# Reading a nanobody interface on YigZ, substitution by substitution

The nanobody covers a mixed surface on the IMPACT family member YigZ from the Terrabacteria group. The patch takes in loops, strands and a helix near the N terminus, along with helix and strand residues from much later in the chain. Aromatic and aliphatic side chains lie among many acidic ones.

Target sequence: MSYVVDKSYINEIVVEKSRFIALLHPLSSETAFDEYLAEAKKTYKDARHYTYAFRYRNLERASDDGEPQNTAGLPLLNLLKNHDLVNTAVIVVRYFGGKKLGAGRLLRTYVDAGNRVINEAKKFLEVPAFKYEIVVPISDFERTRHYLEKDGFIIDDADFSSLDVKVCVRASKEVSEAFENRYNVVSKSEAVMLKECSDEGN

Starting nanobody (VHH): EVQLVESGGGLVQPGGSLTLSCAASGFTFSPRNMAWYRQAPGKKRELVAAIYPGGSTEYMDSVKGRFTISRDNAKNSVYLQMNSLRAEDTAVYYCARLGIFPNTPDSWGQGTLVTVSS

This is the structural model for those sequences.
Amino acid sequence: MSYVVDKSYINEIVVEKSRFIALLHPLSSETAFDEYLAEAKKTYKDARHYTYAFRYRNLERASDDGEPQNTAGLPLLNLLKNHDLVNTAVIVVRYFGGKKLGAGRLLRTYVDAGNRVINEAKKFLEVPAFKYEIVVPISDFERTRHYLEKDGFIIDDADFSSLDVKVCVRASKEVSEAFENRYNVVSKSEAVMLKECSDEGN
Amino acid sequence: EVQLVESGGGLVQPGGSLTLSCAASGFTFSPRNMAWYRQAPGKKRELVAAIYPGGSTEYMDSVKGRFTISRDNAKNSVYLQMNSLRAEDTAVYYCARLGIFPNTPDSWGQGTLVTVSS
Repeated sequence: MSYVVDKSYINEIVVEKSRFIALLHPLSSETAFDEYLAEAKKTYKDARHYTYAFRYRNLERASDDGEPQNTAGLPLLNLLKNHDLVNTAVIVVRYFGGKKLGAGRLLRTYVDAGNRVINEAKKFLEVPAFKYEIVVPISDFERTRHYLEKDGFIIDDADFSSLDVKVCVRASKEVSEAFENRYNVVSKSEAVMLKECSDEGN
Repeated sequence: EVQLVESGGGLVQPGGSLTLSCAASGFTFSPRNMAWYRQAPGKKRELVAAIYPGGSTEYMDSVKGRFTISRDNAKNSVYLQMNSLRAEDTAVYYCARLGIFPNTPDSWGQGTLVTVSS
């Protein structure tokens, strides 16, 4: 099974006075990667290299960004694959410390930087879910919220009007016909939920 | 240009509830960390809650269990459901877009006033 991350993570290592700043990001789109790369360059100005790899759906990309061929991008891509991470990007920003590391050590350093940030990250599975919009009287909202949360629903949104509230909820299971009648379900769609996994080993 | 427009503030009695909304525009919303901050008179602006692109959340200790932050990437919107409101929650509430690293505000809305009083 493939895993995703829910937020960005950062880790830094120093080898021979070179700084390797590893950034791990979830990807909701191809254009999300462009934003993360631009922000890395804005935040960590004048770094020698902005190496990266990402996987998004079936798309894979990697870049050495001026490091020797296949010492950064491809190893980082292979890390993502070895951890079964999809819809995830890793960017490693390097500030040069004045000493060359040699290609073998450089590759191992990029792998070490990438591994550290990946191992810090919580991993999640995407599981099938159902999304509902329900309408309840405002007077019933607190009671309804309490029951829904207790029954495993996630409340995504509540839009209050003068007498009613439209509540957007997600659940891991389809609701009953009795539920639909009780809570005035006004829309239903398919969605996903994130299920937290144990550490790296699943 | 980045725009964050808050709504939903108002006057409410202790123990009551409010839902704040933030409509975002002018940037790619889905990869961004978003947050609600608040500022009471004479106090520094403080983080209330943050929400990350994958749906993970963080809360200041005093609002845990009472406030829920959420987002809708299709509507470019962030919400703050505030329950069991207390007088100490009285403040101007600001929607913020966070920088990715550092994870600190880089854009603000104009704010919406929440007053909790009997």

All structures and outcomes here are computed, and none has been checked by experiment. Numbering is sequential along each chain and follows no antibody scheme. Every substitution is in the binder, and each design is built on and compared with the incumbent, the best design so far.

## CDR3 and CDR2

F101L, in CDR3, ranks worse than the starting design. Leucine keeps the position hydrophobic but gives up the aromatic ring. Neither design can be placed reliably on the target, so contacts cannot explain the difference.

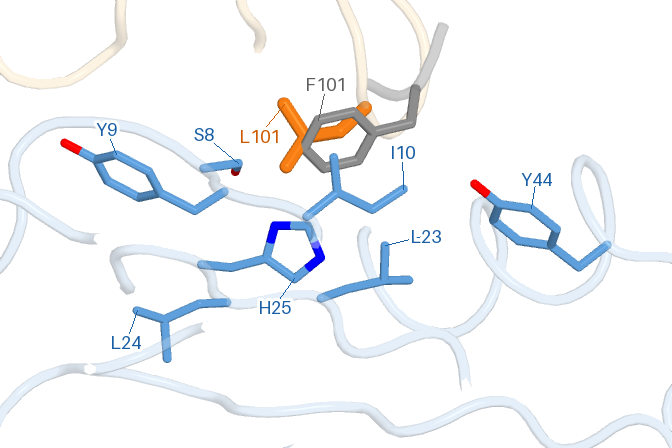
F101L is shown near target I10, L23 and H25, with the old side chain gray, the new one orange and target residues blue. Dashes in these pictures mark polar contacts in a single prediction; only those that persist from model to model count as bonds in the text.

Y52N+P53T+F101R leaves the ranking essentially unchanged, and the start remains the incumbent. Ring-bearing residues in CDR2 and CDR3 become polar or charged. The pose is still uncertain, so the tie says little about what these positions tolerate.

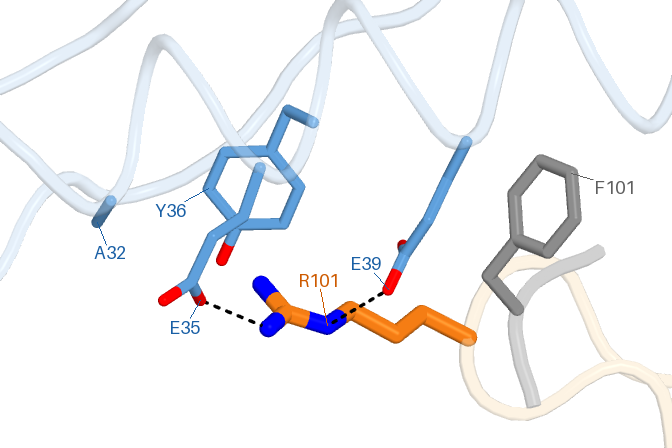
F101R is shown near target A32, E35, Y36 and E39, with the old binder laid onto the new pose.

G54L, in CDR2, makes predicted binding far stronger and becomes the incumbent. The complex now has a well-defined pose, with the leucine against target V4, P26, S28 and L194. Glycine has no side chain to offer this largely nonpolar patch, so leucine plausibly anchors the loop by covering it.

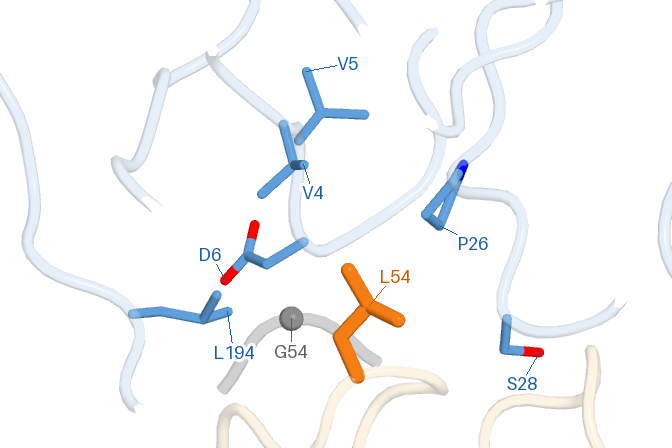
G54L is shown with target V4, P26, S28 and L194.

I100F, in CDR3, is favored by the calculation and is carried forward with G54L. Both side chains lie against target Y36 and E39, though the ring may fit the tyrosine better in this loop. CDR2 adjusts too: binder Y52 reaches target D6, binder P53 meets target P26, and binder L54 gains a backbone hydrogen bond to D6 while leaving target L194. Some of the benefit may therefore be indirect.

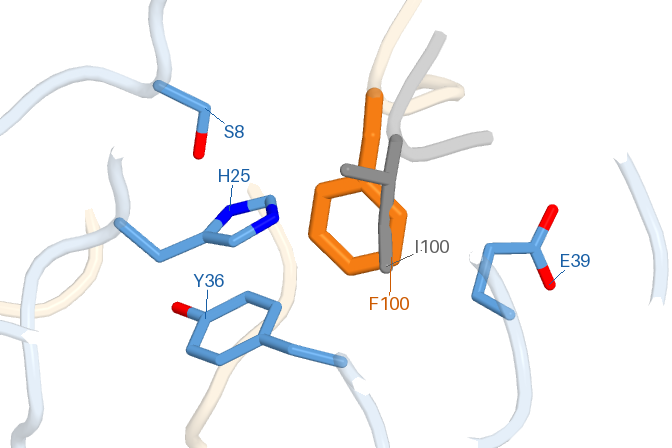
I100F is shown with target S8, H25, Y36 and E39.

## CDR1 at the target helix, and the neighboring loops

P31V, in CDR1, weakens predicted binding. The proline rests against A32, E35 and Y36 on the target helix, and its backbone hydrogen-bonds to Y36. Valine still touches A32 and Y36 but loses E35 and that bond. The backbone bond from binder S30 to target S28 also goes, as do the recently gained contacts of binder Y52 and P53. Proline restricts its own backbone, so it may be holding CDR1 in a shape that suits the helix.

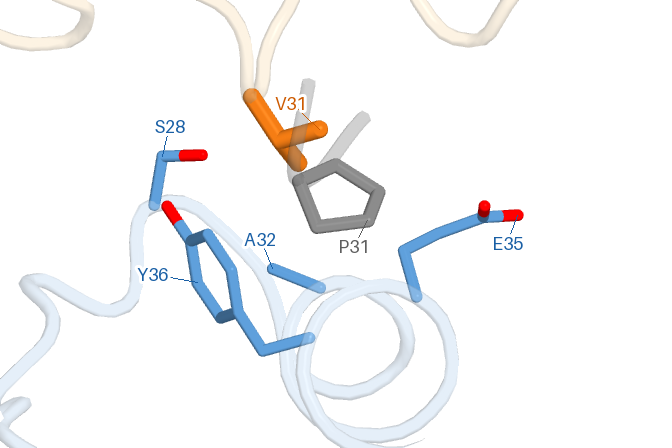
P31V is shown with target S28, A32, E35 and Y36.

P31V+G99Q+F100I also ranks worse. Here valine touches target A32, E35 and Y36 but again lacks the backbone bond. In CDR3, Q99 makes no lasting target contact, and I100 keeps target Y36 and E39. Binder L54 trades target V4 for L194. Valine is a reasonable suspect because it is disfavored alone, but the effects of the other substitutions cannot be separated.

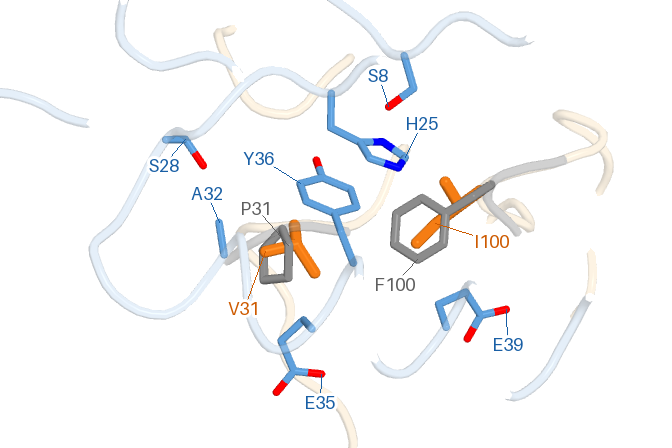
P31V and F100I are shown with target A32, E35, Y36 and E39.

With Y52N+S56N+F100L, predicted binding is far weaker. In the incumbent's CDR2, Y52 lies against target D6 and K7 and S56 hydrogen-bonds to D6, while F100 in CDR3 meets the helix. The new design has no dependable pose. Disturbing both loops at once may remove too much support, though no single substitution can be blamed.

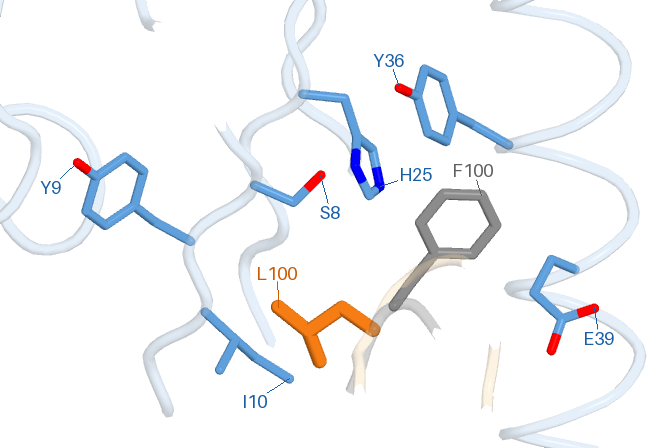
F100L is shown with target H25, Y36 and E39.

The calculation strongly disfavors P31S. Serine retains target A32 and Y36, keeps the backbone bond to Y36 and adds a hydrogen bond to target E35. Elsewhere, binder Y52 loses target D6 and framework N83 loses target F160. The local contacts do not explain so large a drop, but they suggest that the Y36 bond is not enough without proline's shape or rigidity.

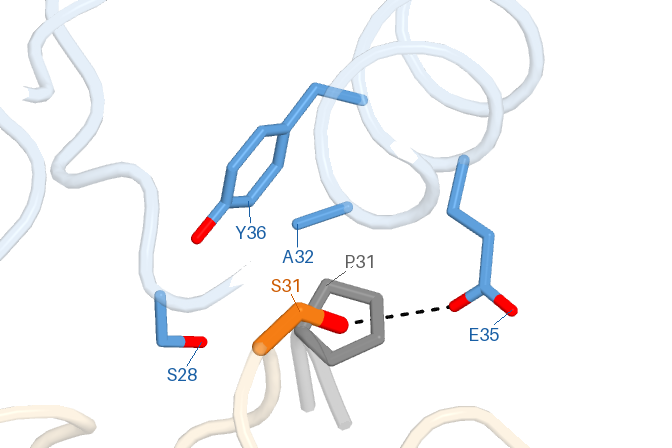
P31S is shown with target S28, A32, E35 and Y36.

P31W ranks far worse as well. Tryptophan covers target A32, E35 and Y36, extends to H25 and hydrogen-bonds to E35, but the backbone bond to Y36 is gone and the pose shifts. CDR2 loses contacts with target D6 and P26, and binder D106 ends up near the like-charged target E39. The bulky ring seems to be accommodated at the expense of the wider interface.

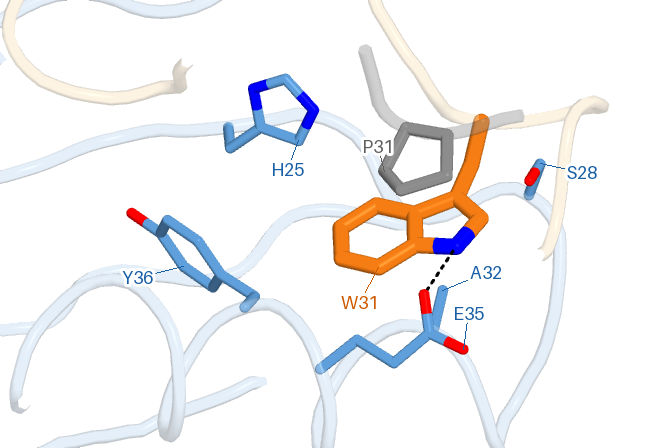
P31W is shown with target H25, A32, E35 and Y36.

P31E gives much weaker predicted binding. Glutamate hydrogen-bonds to target S29 and touches A32, but it leaves Y36 and brings a negative charge close to E35. New backbone bonds from CDR3 to target S8 and T43 do not rescue the design. Charge repulsion probably adds to the cost of removing proline.

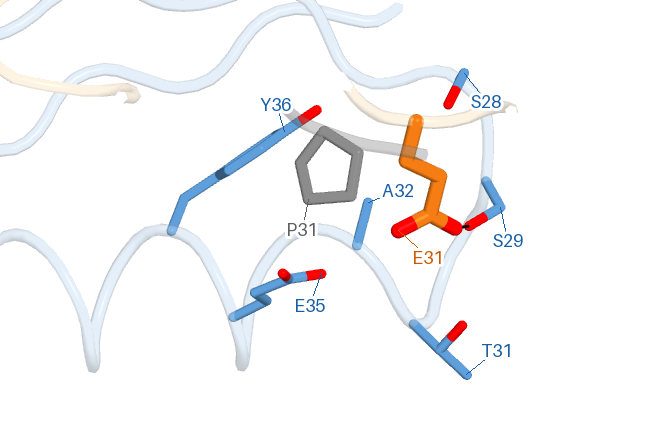
P31E is shown with target S29, A32, E35 and Y36.

T28H+P31M+F101M is heavily disfavored, leaving G54L+I100F as the incumbent. In CDR1, histidine keeps threonine's contact with target E35 and adds a hydrogen bond, and M31 reproduces proline's contacts, although binder S30 loses its bond to target S28. In CDR3, F101 spans target S8, Y9, I10, L23 and H25, whereas methionine reaches only I10. Lost coverage of these strand and loop residues and lost proline rigidity could both contribute.

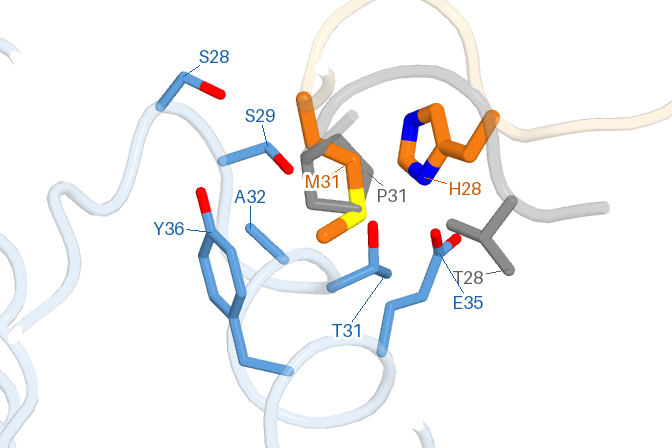
T28H and P31M are shown with target S28, A32, E35 and Y36.

## The loops around target Y36

G99Q+F100I+P102G ranks better and becomes the incumbent. Position 100 returns to isoleucine, still against target Y36 and E39, while positions 99 and 102 have no persistent target contact before or after. Binder Y52 and L54 actually lose their contacts with target D6, so contacts do not account for the gain. Moving the glycine and removing a proline may let CDR3 settle more comfortably, but no substitution can take the credit alone.

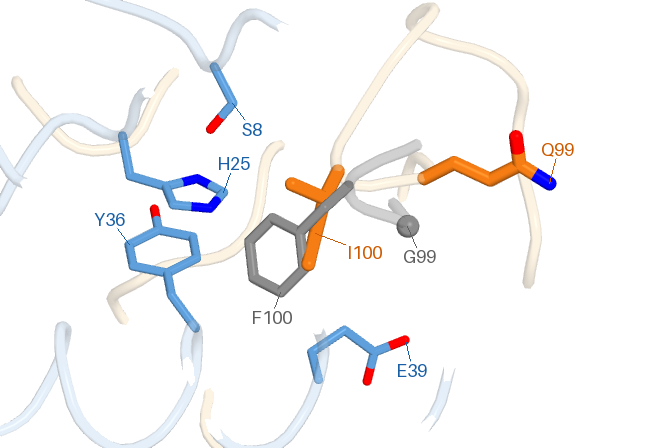
G99Q and F100I are shown with target S8, H25, Y36 and E39.

On this background, P31D sharply weakens predicted binding. Aspartate hydrogen-bonds to target S28 but gives up proline's fit against the helix and sits near the negative charge of target E35. The pose shifts, separating binder T28 from E35 and binder L54 from target V4. As with glutamate, an acid appears poorly suited to this spot.

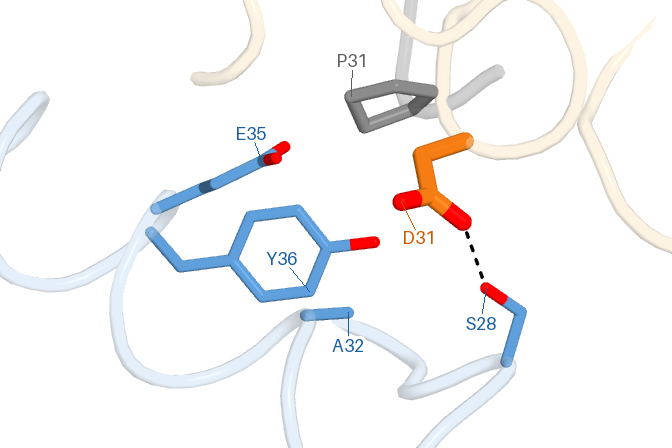
P31D is shown with target S28, A32, E35 and Y36.

I100L is disfavored by the calculation. Leucine keeps target Y36 and E39 and adds H25, yet binder S30 loses its backbone bond to target S28. The different branching may nudge the neighboring loops, outweighing the added contact.

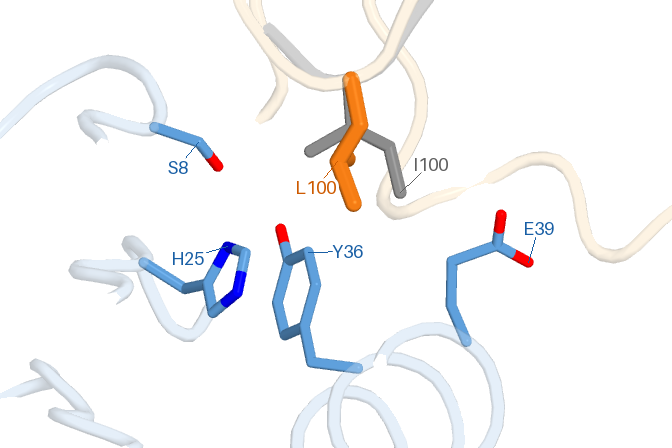
I100L is shown with target H25, Y36 and E39.

P53T, in CDR2, ranks worse than the incumbent. Proline only grazes target D6, P26, S28 and Y36, and threonine brushes the same residues except D6. The bond from binder S30 to target S28 is again lost. With so little direct contact, proline's contribution is more likely to lie in shaping the loop beside binder L54.

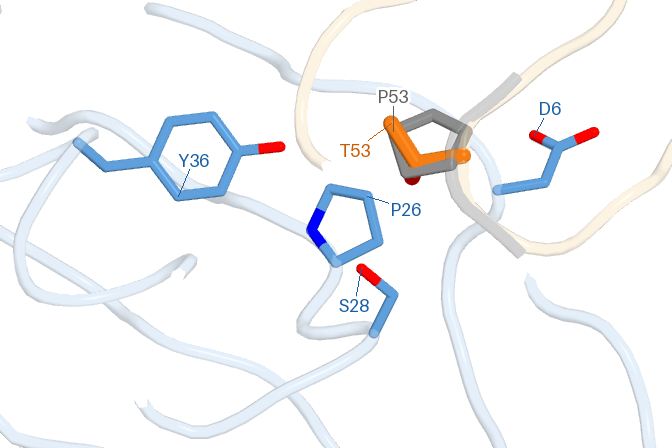
P53T is shown with target D6, P26, S28 and Y36.

## The whole interface

The best design overall is G54L+G99Q+P102G, which ranks far better than the start and has a confidently predicted interface.

Its sequence: EVQLVESGGGLVQPGGSLTLSCAASGFTFSPRNMAWYRQAPGKKRELVAAIYPLGSTEYMDSVKGRFTISRDNAKNSVYLQMNSLRAEDTAVYYCARLQIFGNTPDSWGQGTLVTVSS

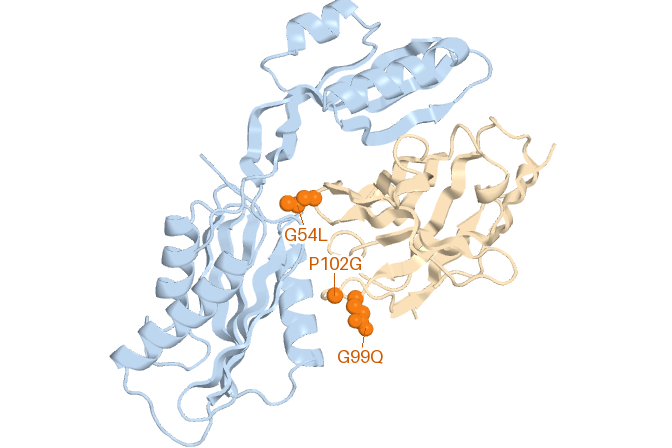
The final complex is shown with the target pale blue, the binder pale orange and the side chains that differ from the start as orange spheres.

The predictions favor a hydrophobic side chain at binder position 54, where leucine covers target V4, P26 and S28, and proline at 31, against target A32, E35 and Y36. Position 100 suits isoleucine or phenylalanine beside target Y36 and E39. Phenylalanine ranks better in the original CDR3, while the best design combines isoleucine with Q99 and G102. The predictions also favor keeping proline at 53 and the aromatic F101 across target S8, Y9, I10, L23 and H25.

Other contacts surround this core in the model, though none is tested alone. Binder T28, S30 and S56 hydrogen-bond to target E35, S28 and D6, respectively. Target K7 lies against binder Y52 and forms a salt bridge with binder E58. In the framework, Q81 and N83 meet target F160, the G65 backbone bonds to target R145, and S84 bonds to target E142.

The calculation argues against replacing binder P31, especially with serine, bulky tryptophan or an acid near target E35. It also disfavors glycine at 54, threonine at 53 and leucine at 100 or 101. On this surface, an extra contact or hydrogen bond is not predicted to help when it comes at the cost of the fit of the surrounding loops.